# Designing a minibinder for a BrxA/BrxB family bacilliredoxin

A cysteine in a loop marks this site, with hydrophobic side chains, arginines and the start of the protein chain around it. The target is a BrxA/BrxB family bacilliredoxin from Flavobacteriales, and the design is a helical minibinder of 85 residues. All structures and binding effects here are computed, not measured.

Target sequence: MYPKDLYEPMKYDLVKHGFEDLKTSEEVEKFMSKEGLSILIVNSVCGCAAANARPAVKNSLNSVNRPKNLGTVFAGVDREAVDMARKYMLPFPASSPSIAIFKDGKLVHMIERHNIEGREMEDITSDIVSVYDKNSF

Starting binder: HLTLYEFAKELMKKYKESGDEYDLEPVVNLSSFLMYSKENGSKSIKDISDEEFKELMRMFLDIFEKEGDEKLDKDIKKIKKYLYN

Modelled complex:
């Protein structure tokens, strides 16, 4: 388990922007039962989470078609919640950070770690917003 | 109460013993955190000496190169650039 001082500010970075920090299987199931568009970020201590993933998902909230359901689980911290969230992300393998978008609890898009590392935050944001636009009917 | 240096070594040992991809994920993410912190002069790694940091990077590199996974190519490249310029 990572030290609490290490990951707590990283959780707050998303929570302060309206993301629900999901810590248990039950919390994830409840989140996934919500209707409409949802974004779930698998948060991480990883440098590309700090530089790219978290800024991109926060920036995507400027879209008019942004999801009403914002959630996050923390890899290496909240194992129960992460394991449950990943059941909804099959057949994609485990990856952190990662960004998943759901419509009515069904996965419609996944951005894995290897497609976050080394990408401009703006490009990741553009991909996310494109998915919002395609699924905002 | 482990130091971040000791914790990193424990994570790598756990993966080496298990061979489980679940145990690899925190190793990869911690290596990325450490490199990002070094690049930005973060106080979170102030207690890791330069010698200890290089030791950790060599240990991460050994693990990642043995994986043969192209998804780790960027991580490997960053570590090599740090160690070897």
């Amino acid at each position: 388990m990572y030290p609490k001082d290490l990951y707590e500010p990283m959780k707050y970075d998303l929570v302060k922007h309206g993301f629900e920090d999901l810590k248990t299987s039950e919390e994830v199931e409840k989140f996934m039962s919500k209707e409409g568009l949802s974004i779930l970020i698998v948060n991480s201590v990883c440098g590309c989470a700090a530089a790219n993933a978290r800024p991109a998902v926060k920036n995507s909230l400027n879209s008019v078609n942004r999801p009403k359901n914002l959630g996050t689980v923390f890899a290496g911290v909240d194992r129960e919640a992460v394991d449950m969230a990943r059941k909804y992300m099959l057949p994609f393998p485990a990856s952190s950070p990662s960004i998943a978008i759901f419509k009515d609890g069904k996965l419609v898009h996944m951005i894995e770690r290897h497609n976050i590392e080394g990408r401009e935050m703006e490009d990741i944001t553009s991909d996310i917003v494109s998915v919002y636009d395609k699924n905002s009917f | 109460h482990l130091t971040l240096y000791e914790f990193a070594k424990e994570l790598m040992k756990k993966y080496k013993e298990s061979g489980d991809e679940y145990d690899l994920e925190p190793v990869v993410n911690l290596s990325s955190f450490l490199m990002y912190s070094k690049e930005n002069g973060s106080k979170s790694i102030k207690d890791i000496s330069d010698e200890e940091f290089k030791e950790l990077m060599r240990m991460f590199l050994d693990i990642f190169e043995k994986e043969g996974d192209e998804k780790l190519d960027k991580d490997i490249k960053k570590i090599k650039k740090y160690l070897y310029n």

The binder's second helix supplies most of the interface, including the contacts with target Cys46, while helices 1 and 4 add the rest. Each candidate makes substitutions in the parent, the best binder so far.

1. Y22Q+P26L+N29L changes helix 2, where Tyr22 rests against target Arg79, Pro26 makes a backbone hydrogen bond with target Tyr2, and Asn29 hydrogen-bonds to target Ser44 and Ser96. This one is a drop, predicted to bind far worse. No reliable bound arrangement emerges. Leucine's inability to bond with the serines may contribute.

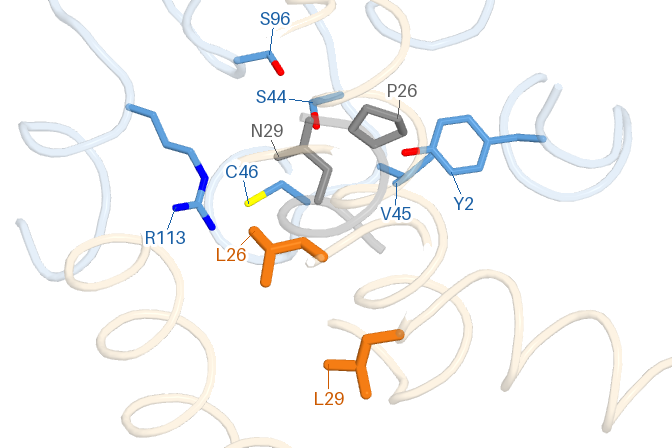
P26L and N29L overlaid on the parent's pose near target Tyr2, Ser44 and Ser96, with old side chains gray, new ones orange and target residues blue. Here and below, any dashes link polar atoms that lie close in one sampled model; a bond that most other predictions lack is treated as absent in the text.

2. L30Q+F33M+Y36R replaces residues that touch target Tyr2, the Leu6/Met10/Val45 patch and Gly47/Ala50/Ala51, respectively. Here's the deal: predicted binding is far worse. The binder cannot be placed with confidence, perhaps because glutamine and arginine bring polar groups to largely nonpolar surfaces.

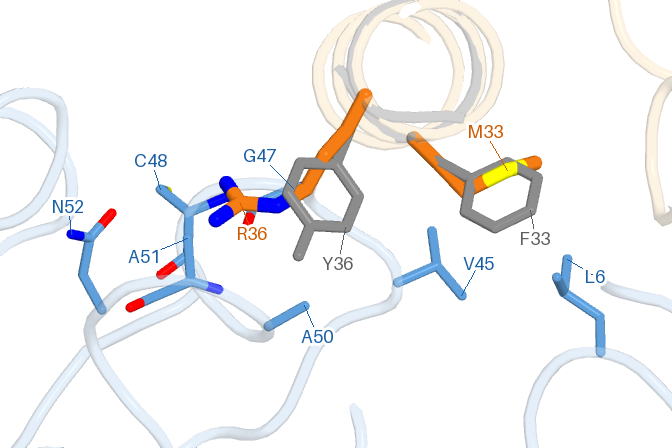
F33M and Y36R overlaid on the parent's pose near target Leu6, Val45 and Ala50.

3. Y22F+E25N+F33L alters the contacts with target Arg79 and the hydrophobic patch, along with binder Glu25, which forms a salt bridge with target Arg86 and a hydrogen bond with Ser96. It badly hurts predicted binding. The pose is uncertain, but neutral asparagine cannot form that salt bridge, a plausible cost.

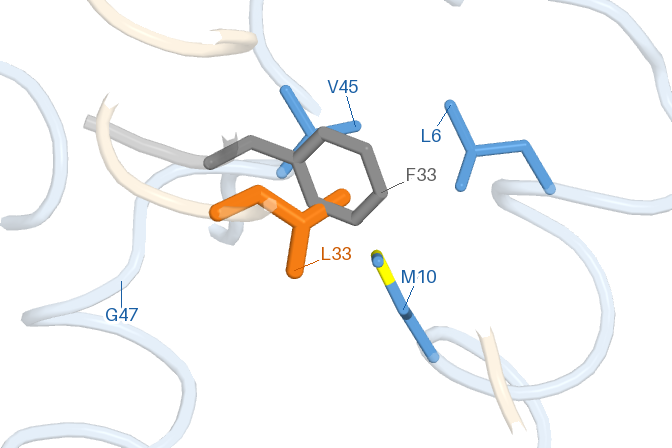
F33L beside target Leu6, Met10 and Val45.

4. E25M+L30I+K74P replaces the partners of target Arg86, Tyr2 and Glu117. This sequence is expected to bind more loosely. Ile30 and Pro74 keep their neighbors, while Met25 trades its polar bonds for contact with target Ala94. Bonds from binder Pro26 and Lys71 also disappear. The lost charge pairing may matter, and proline may strain helix 4.

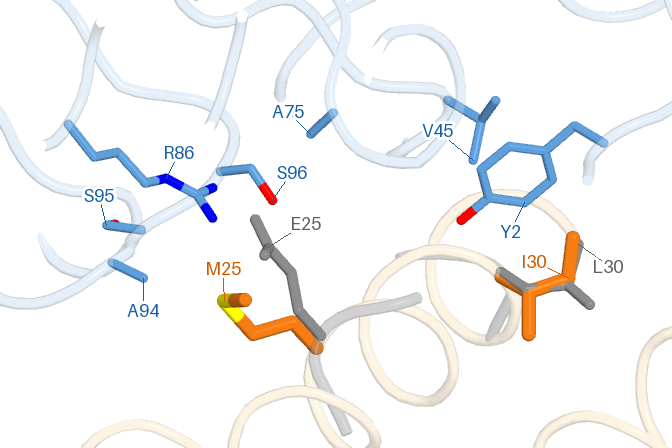
E25M and L30I near target Tyr2, Arg86 and Ala94.

5. Y22W+L34F enlarges the ring against target Arg79 and changes a helix 2 leucine with no lasting target contact. It's a keeper, predicted to bind better, and becomes the parent. Trp22 also reaches target Asp83, and binder Asn29 gains a hydrogen bond to target Arg113, though binder Lys71 loses contacts. The broader ring may help, or Phe34, still off the interface, may adjust the binder's own packing.

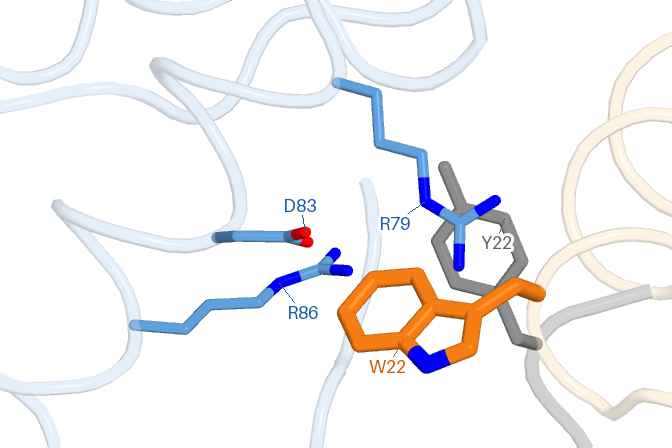
Y22W beside target Arg79 and Asp83.

6. W22Y+N29D+S44L restores tyrosine by target Arg79, puts a charge on the partner of target Ser44, Ser96 and Arg113, and changes the binder's own Ser44, a loop residue off the interface. The upshot is about the same predicted binding. Asp29 keeps both serine bonds and forms a salt bridge with Arg113, Tyr22 hydrogen-bonds to Arg79, and Leu44 grazes target Leu6. Aspartate probably fits because it preserves asparagine's shape and accepts hydrogen bonds.

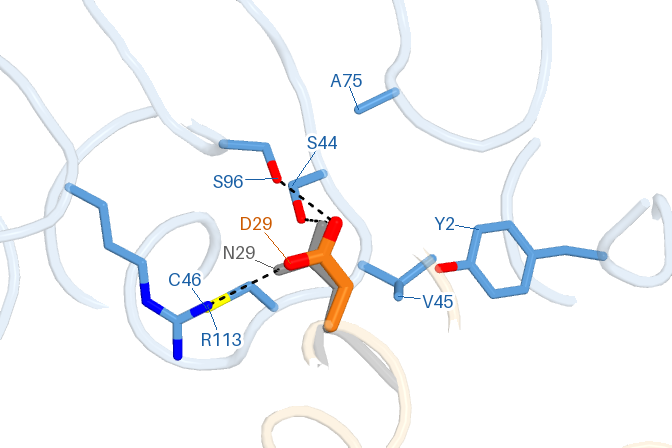
N29D among target Ser44, Cys46, Ser96 and Arg113.

7. W22Y+K74Y shrinks the ring against target Arg79 and Asp83 and replaces a helix 4 lysine that brushes target His114 and Glu117. It hardly changes predicted binding. Tyr22 loses Asp83 while Tyr74 settles against Glu117, so a small loss and gain may cancel.

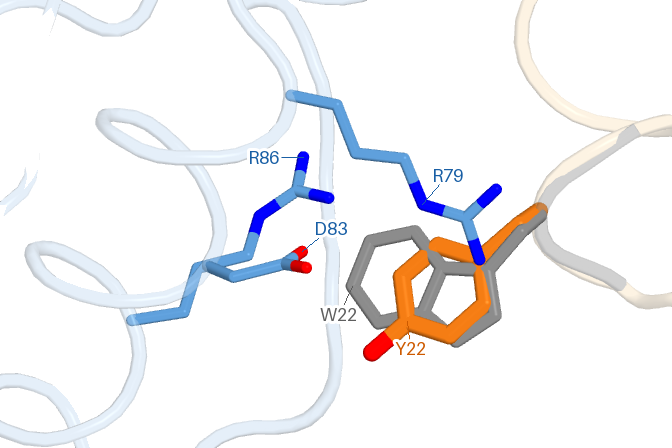
W22Y beside target Arg79 and Asp83.

8. P26N+K43D+K74Y changes the proline against target Tyr2, a loop lysine without a steady partner, and the lysine near target Glu117. This sequence is predicted to bind more tightly and becomes the parent. Asn26 keeps proline's contacts, Asp43 stays off the interface, Tyr74 leans on Glu117, and binder Trp22 gains target Ala75 and Gly76. Helix 2 may sit more snugly, but no single substitution can take the credit.

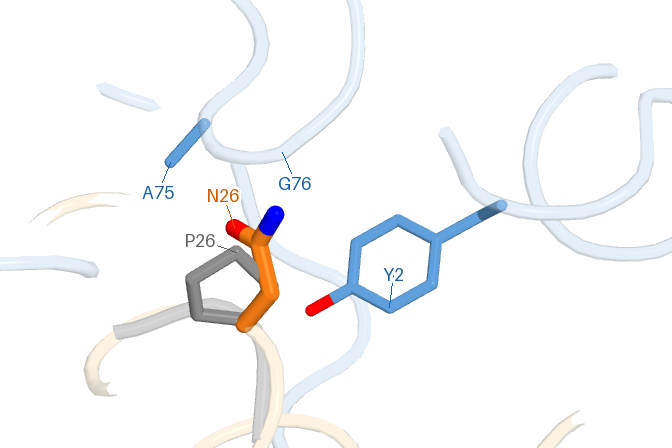
P26N near target Tyr2, Ala75 and Gly76.

9. E25K+S32N+F33Y reverses the charge facing target Arg86, enlarges the serine at target Cys46 and Gly47, and adds a hydroxyl at the hydrophobic patch. Drop this one: modelled binding is far worse. Asn32 and Tyr33 retain their contacts, but Lys25 loses both polar bonds and lies against target Ala94. A positive charge near arginine is the likeliest problem.

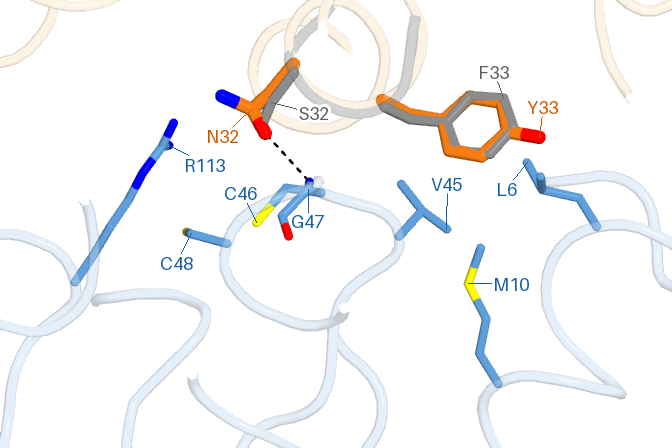
F33Y and S32N near target Leu6, Met10, Cys46 and Gly47.

10. K71Y+Y74F+D75S alters helix 4 at a faint contact with target Pro93, the ring against Glu117 and a salt bridge to Arg113. Here's how it comes out: predicted binding is about the same. Tyr71 finds no steady partner, Phe74 meets target Glu117 and Gly118, and Ser75 only skims the surface. Losing the bridge may be offset by relieving repulsion between binder Asp75 and target Glu117.

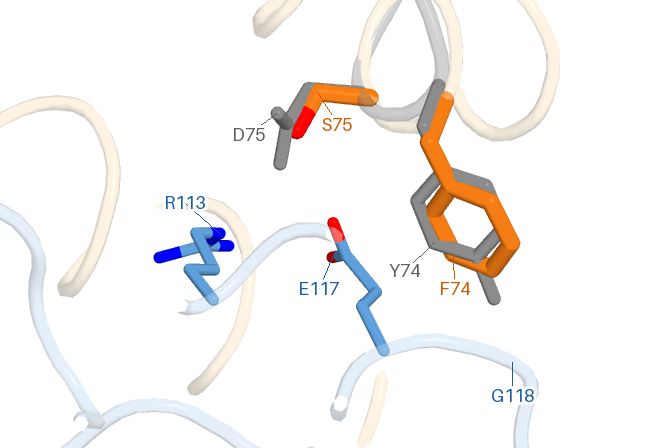
Y74F and D75S beside target Arg113, Glu117 and Gly118.

11. L4F+F7E+F33M changes helix 1, where Leu4 grazes target Pro3 and Leu6 and Phe7 covers target Met1, Tyr2 and Pro3, plus the helix 2 ring on the hydrophobic patch. It hurts predicted binding. Phe4 makes firmer contact, but Glu7 keeps only Pro3 and Met33 loses target Met10. Reduced nonpolar coverage probably outweighs the gain.

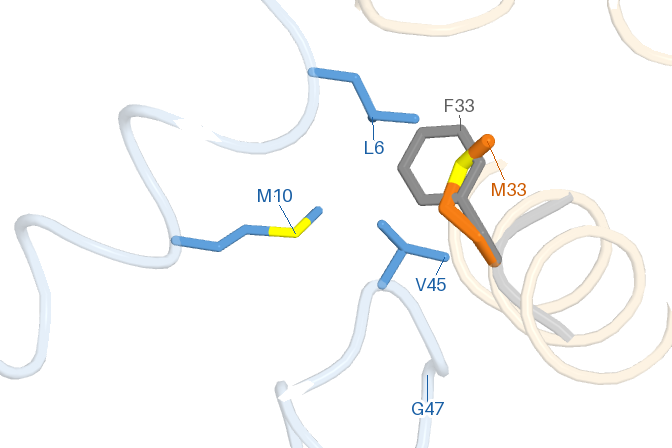
F33M beside target Leu6, Met10 and Val45.

12. E25V+D75V removes the acids paired with target Arg86 and Arg113. This sequence is expected to bind far more loosely. Val25 scarcely reaches target Tyr2 and Ser96, and Val75 has no lasting contact. Since candidate 10 tolerates losing Asp75, suspicion falls mainly on position 25, though valine also tends to suit helices poorly.

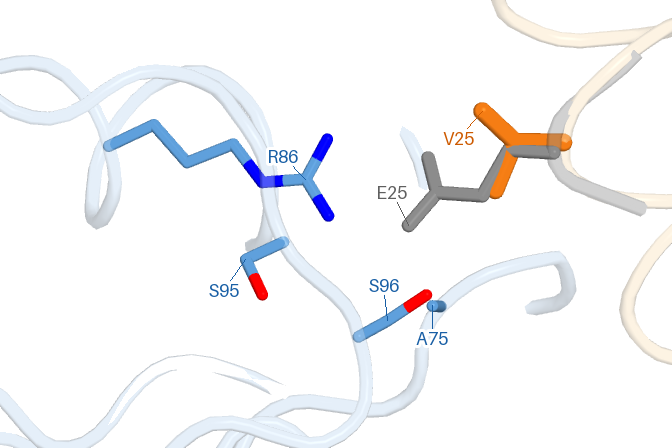
E25V near target Arg86 and Ser96.

13. Y36L+K71R replaces the ring over target Gly47, Ala50 and Ala51 and the lysine brushing target Pro93. No gain, no loss is the prediction. Leu36 retains only Gly47, and Arg71 lightly touches target Pro93 and Ala94. Covering those two alanines with a ring seems dispensable.

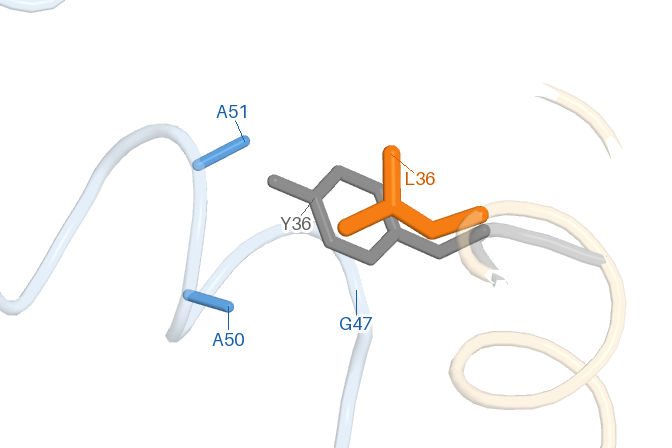
Y36L beside target Gly47, Ala50 and Ala51.

14. E25T+N29L changes the side chains that between them bond to target Arg86, Ser44, Ser96 and Arg113. The deal here is worse predicted binding. Leu29 still lies against target Ser44, Cys46 and Ser96, while Thr25 just grazes target Tyr2. Filling the space apparently cannot replace the polar network.

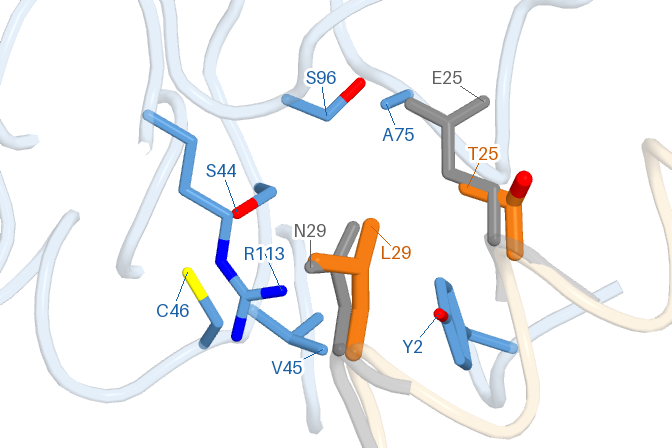
N29L and E25T near target Ser44, Cys46, Ser96 and Arg113.

15. Let's talk about E25Y+Y74N, which replaces the acid paired with target Arg86 and the ring against target Glu117. It weakens modelled binding. Tyr25 makes only a glancing contact with target Tyr2, as does Asn74 with Glu117. The lost salt bridge and reduced packing could both contribute.

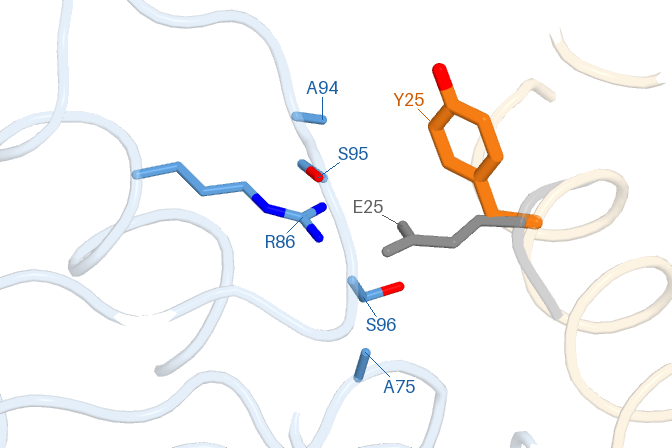
E25Y near target Arg86, Ala94 and Ser96.

16. L30G+F33S+D75E trims the side chains on target Tyr2 and the hydrophobic patch and lengthens the acid facing target Arg113. This sequence is predicted to bind more loosely. Glu75 keeps the salt bridge, but Gly30 hardly reaches the target, and Ser33 gives up target Leu6 and Met10 while hydrogen-bonding to the Val45 backbone. That bond probably cannot repay the lost hydrophobic contact.

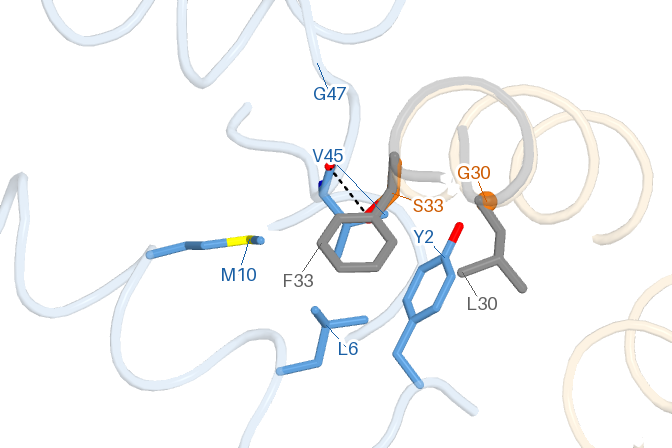
F33S and L30G near target Tyr2, Leu6, Met10 and Val45.

17. L4M+F7M+Y74W changes the helix 1 residues facing the target's N-terminal stretch and the ring on target Glu117. The prediction shows no real gain or loss. Met4 meets target Leu6, Met7 keeps target Pro3, and Trp74 stays on Glu117. Binder Leu11 and Lys14 pick up target Met1, possibly compensating for the missing phenylalanine.

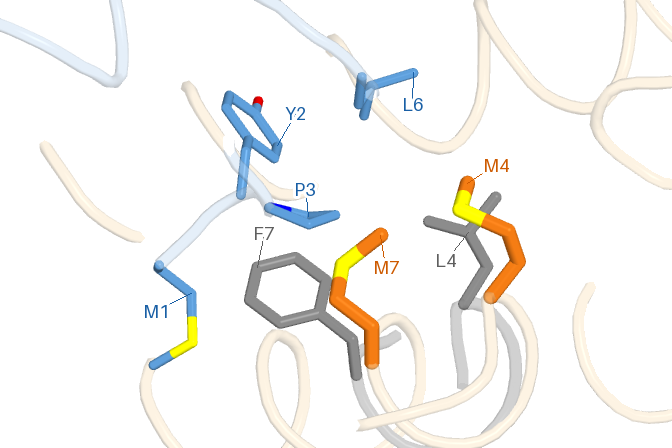
F7M and L4M beside target Met1, Tyr2, Pro3 and Leu6.

The best design is candidate 8, which carries Y22W+P26N+L34F+K43D+K74Y and is predicted to bind far better than the start.

Final binder: HLTLYEFAKELMKKYKESGDEWDLENVVNLSSFFMYSKENGSDSIKDISDEEFKELMRMFLDIFEKEGDEKLDYDIKKIKKYLYN

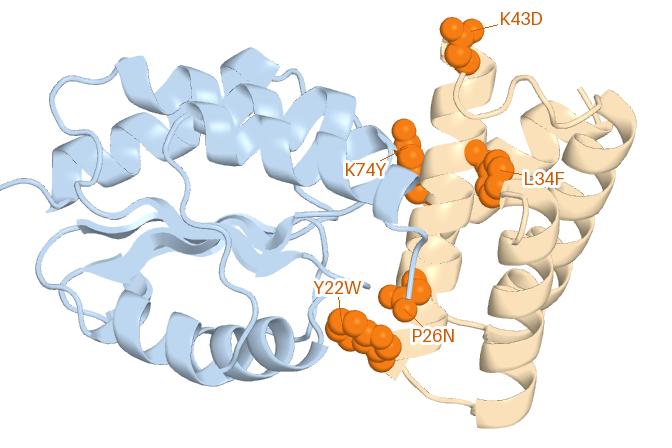
The final complex, with the target pale blue, the binder pale orange and side chains that differ from the start as orange spheres.

What does this target want? The predictions favor a helix that pairs a polar network with hydrophobic packing. Binder position 25 calls for glutamate, reaching target Arg86 and Ser96. Position 29 suits asparagine or aspartate, bonding to target Ser44, Ser96 and Arg113 beside Cys46. Binder Phe33 covers target Leu6, Met10 and Val45, while binder Leu30 meets target Tyr2. Every candidate that replaces Glu25, Leu30 or Phe33 has weaker predicted binding, although none of these is changed alone.

Around that core, the predictions favor aromatic rings at binder positions 22 and 74, against target Arg79 and Glu117, and a nonpolar residue at 7 for the target's N-terminus. Binder positions 36, 71 and 75 look more forgiving. The modelled results argue against neutralizing or reversing the charge at 25, putting leucine among the hydrogen bonds at 29, or making 30 and 33 smaller or more polar.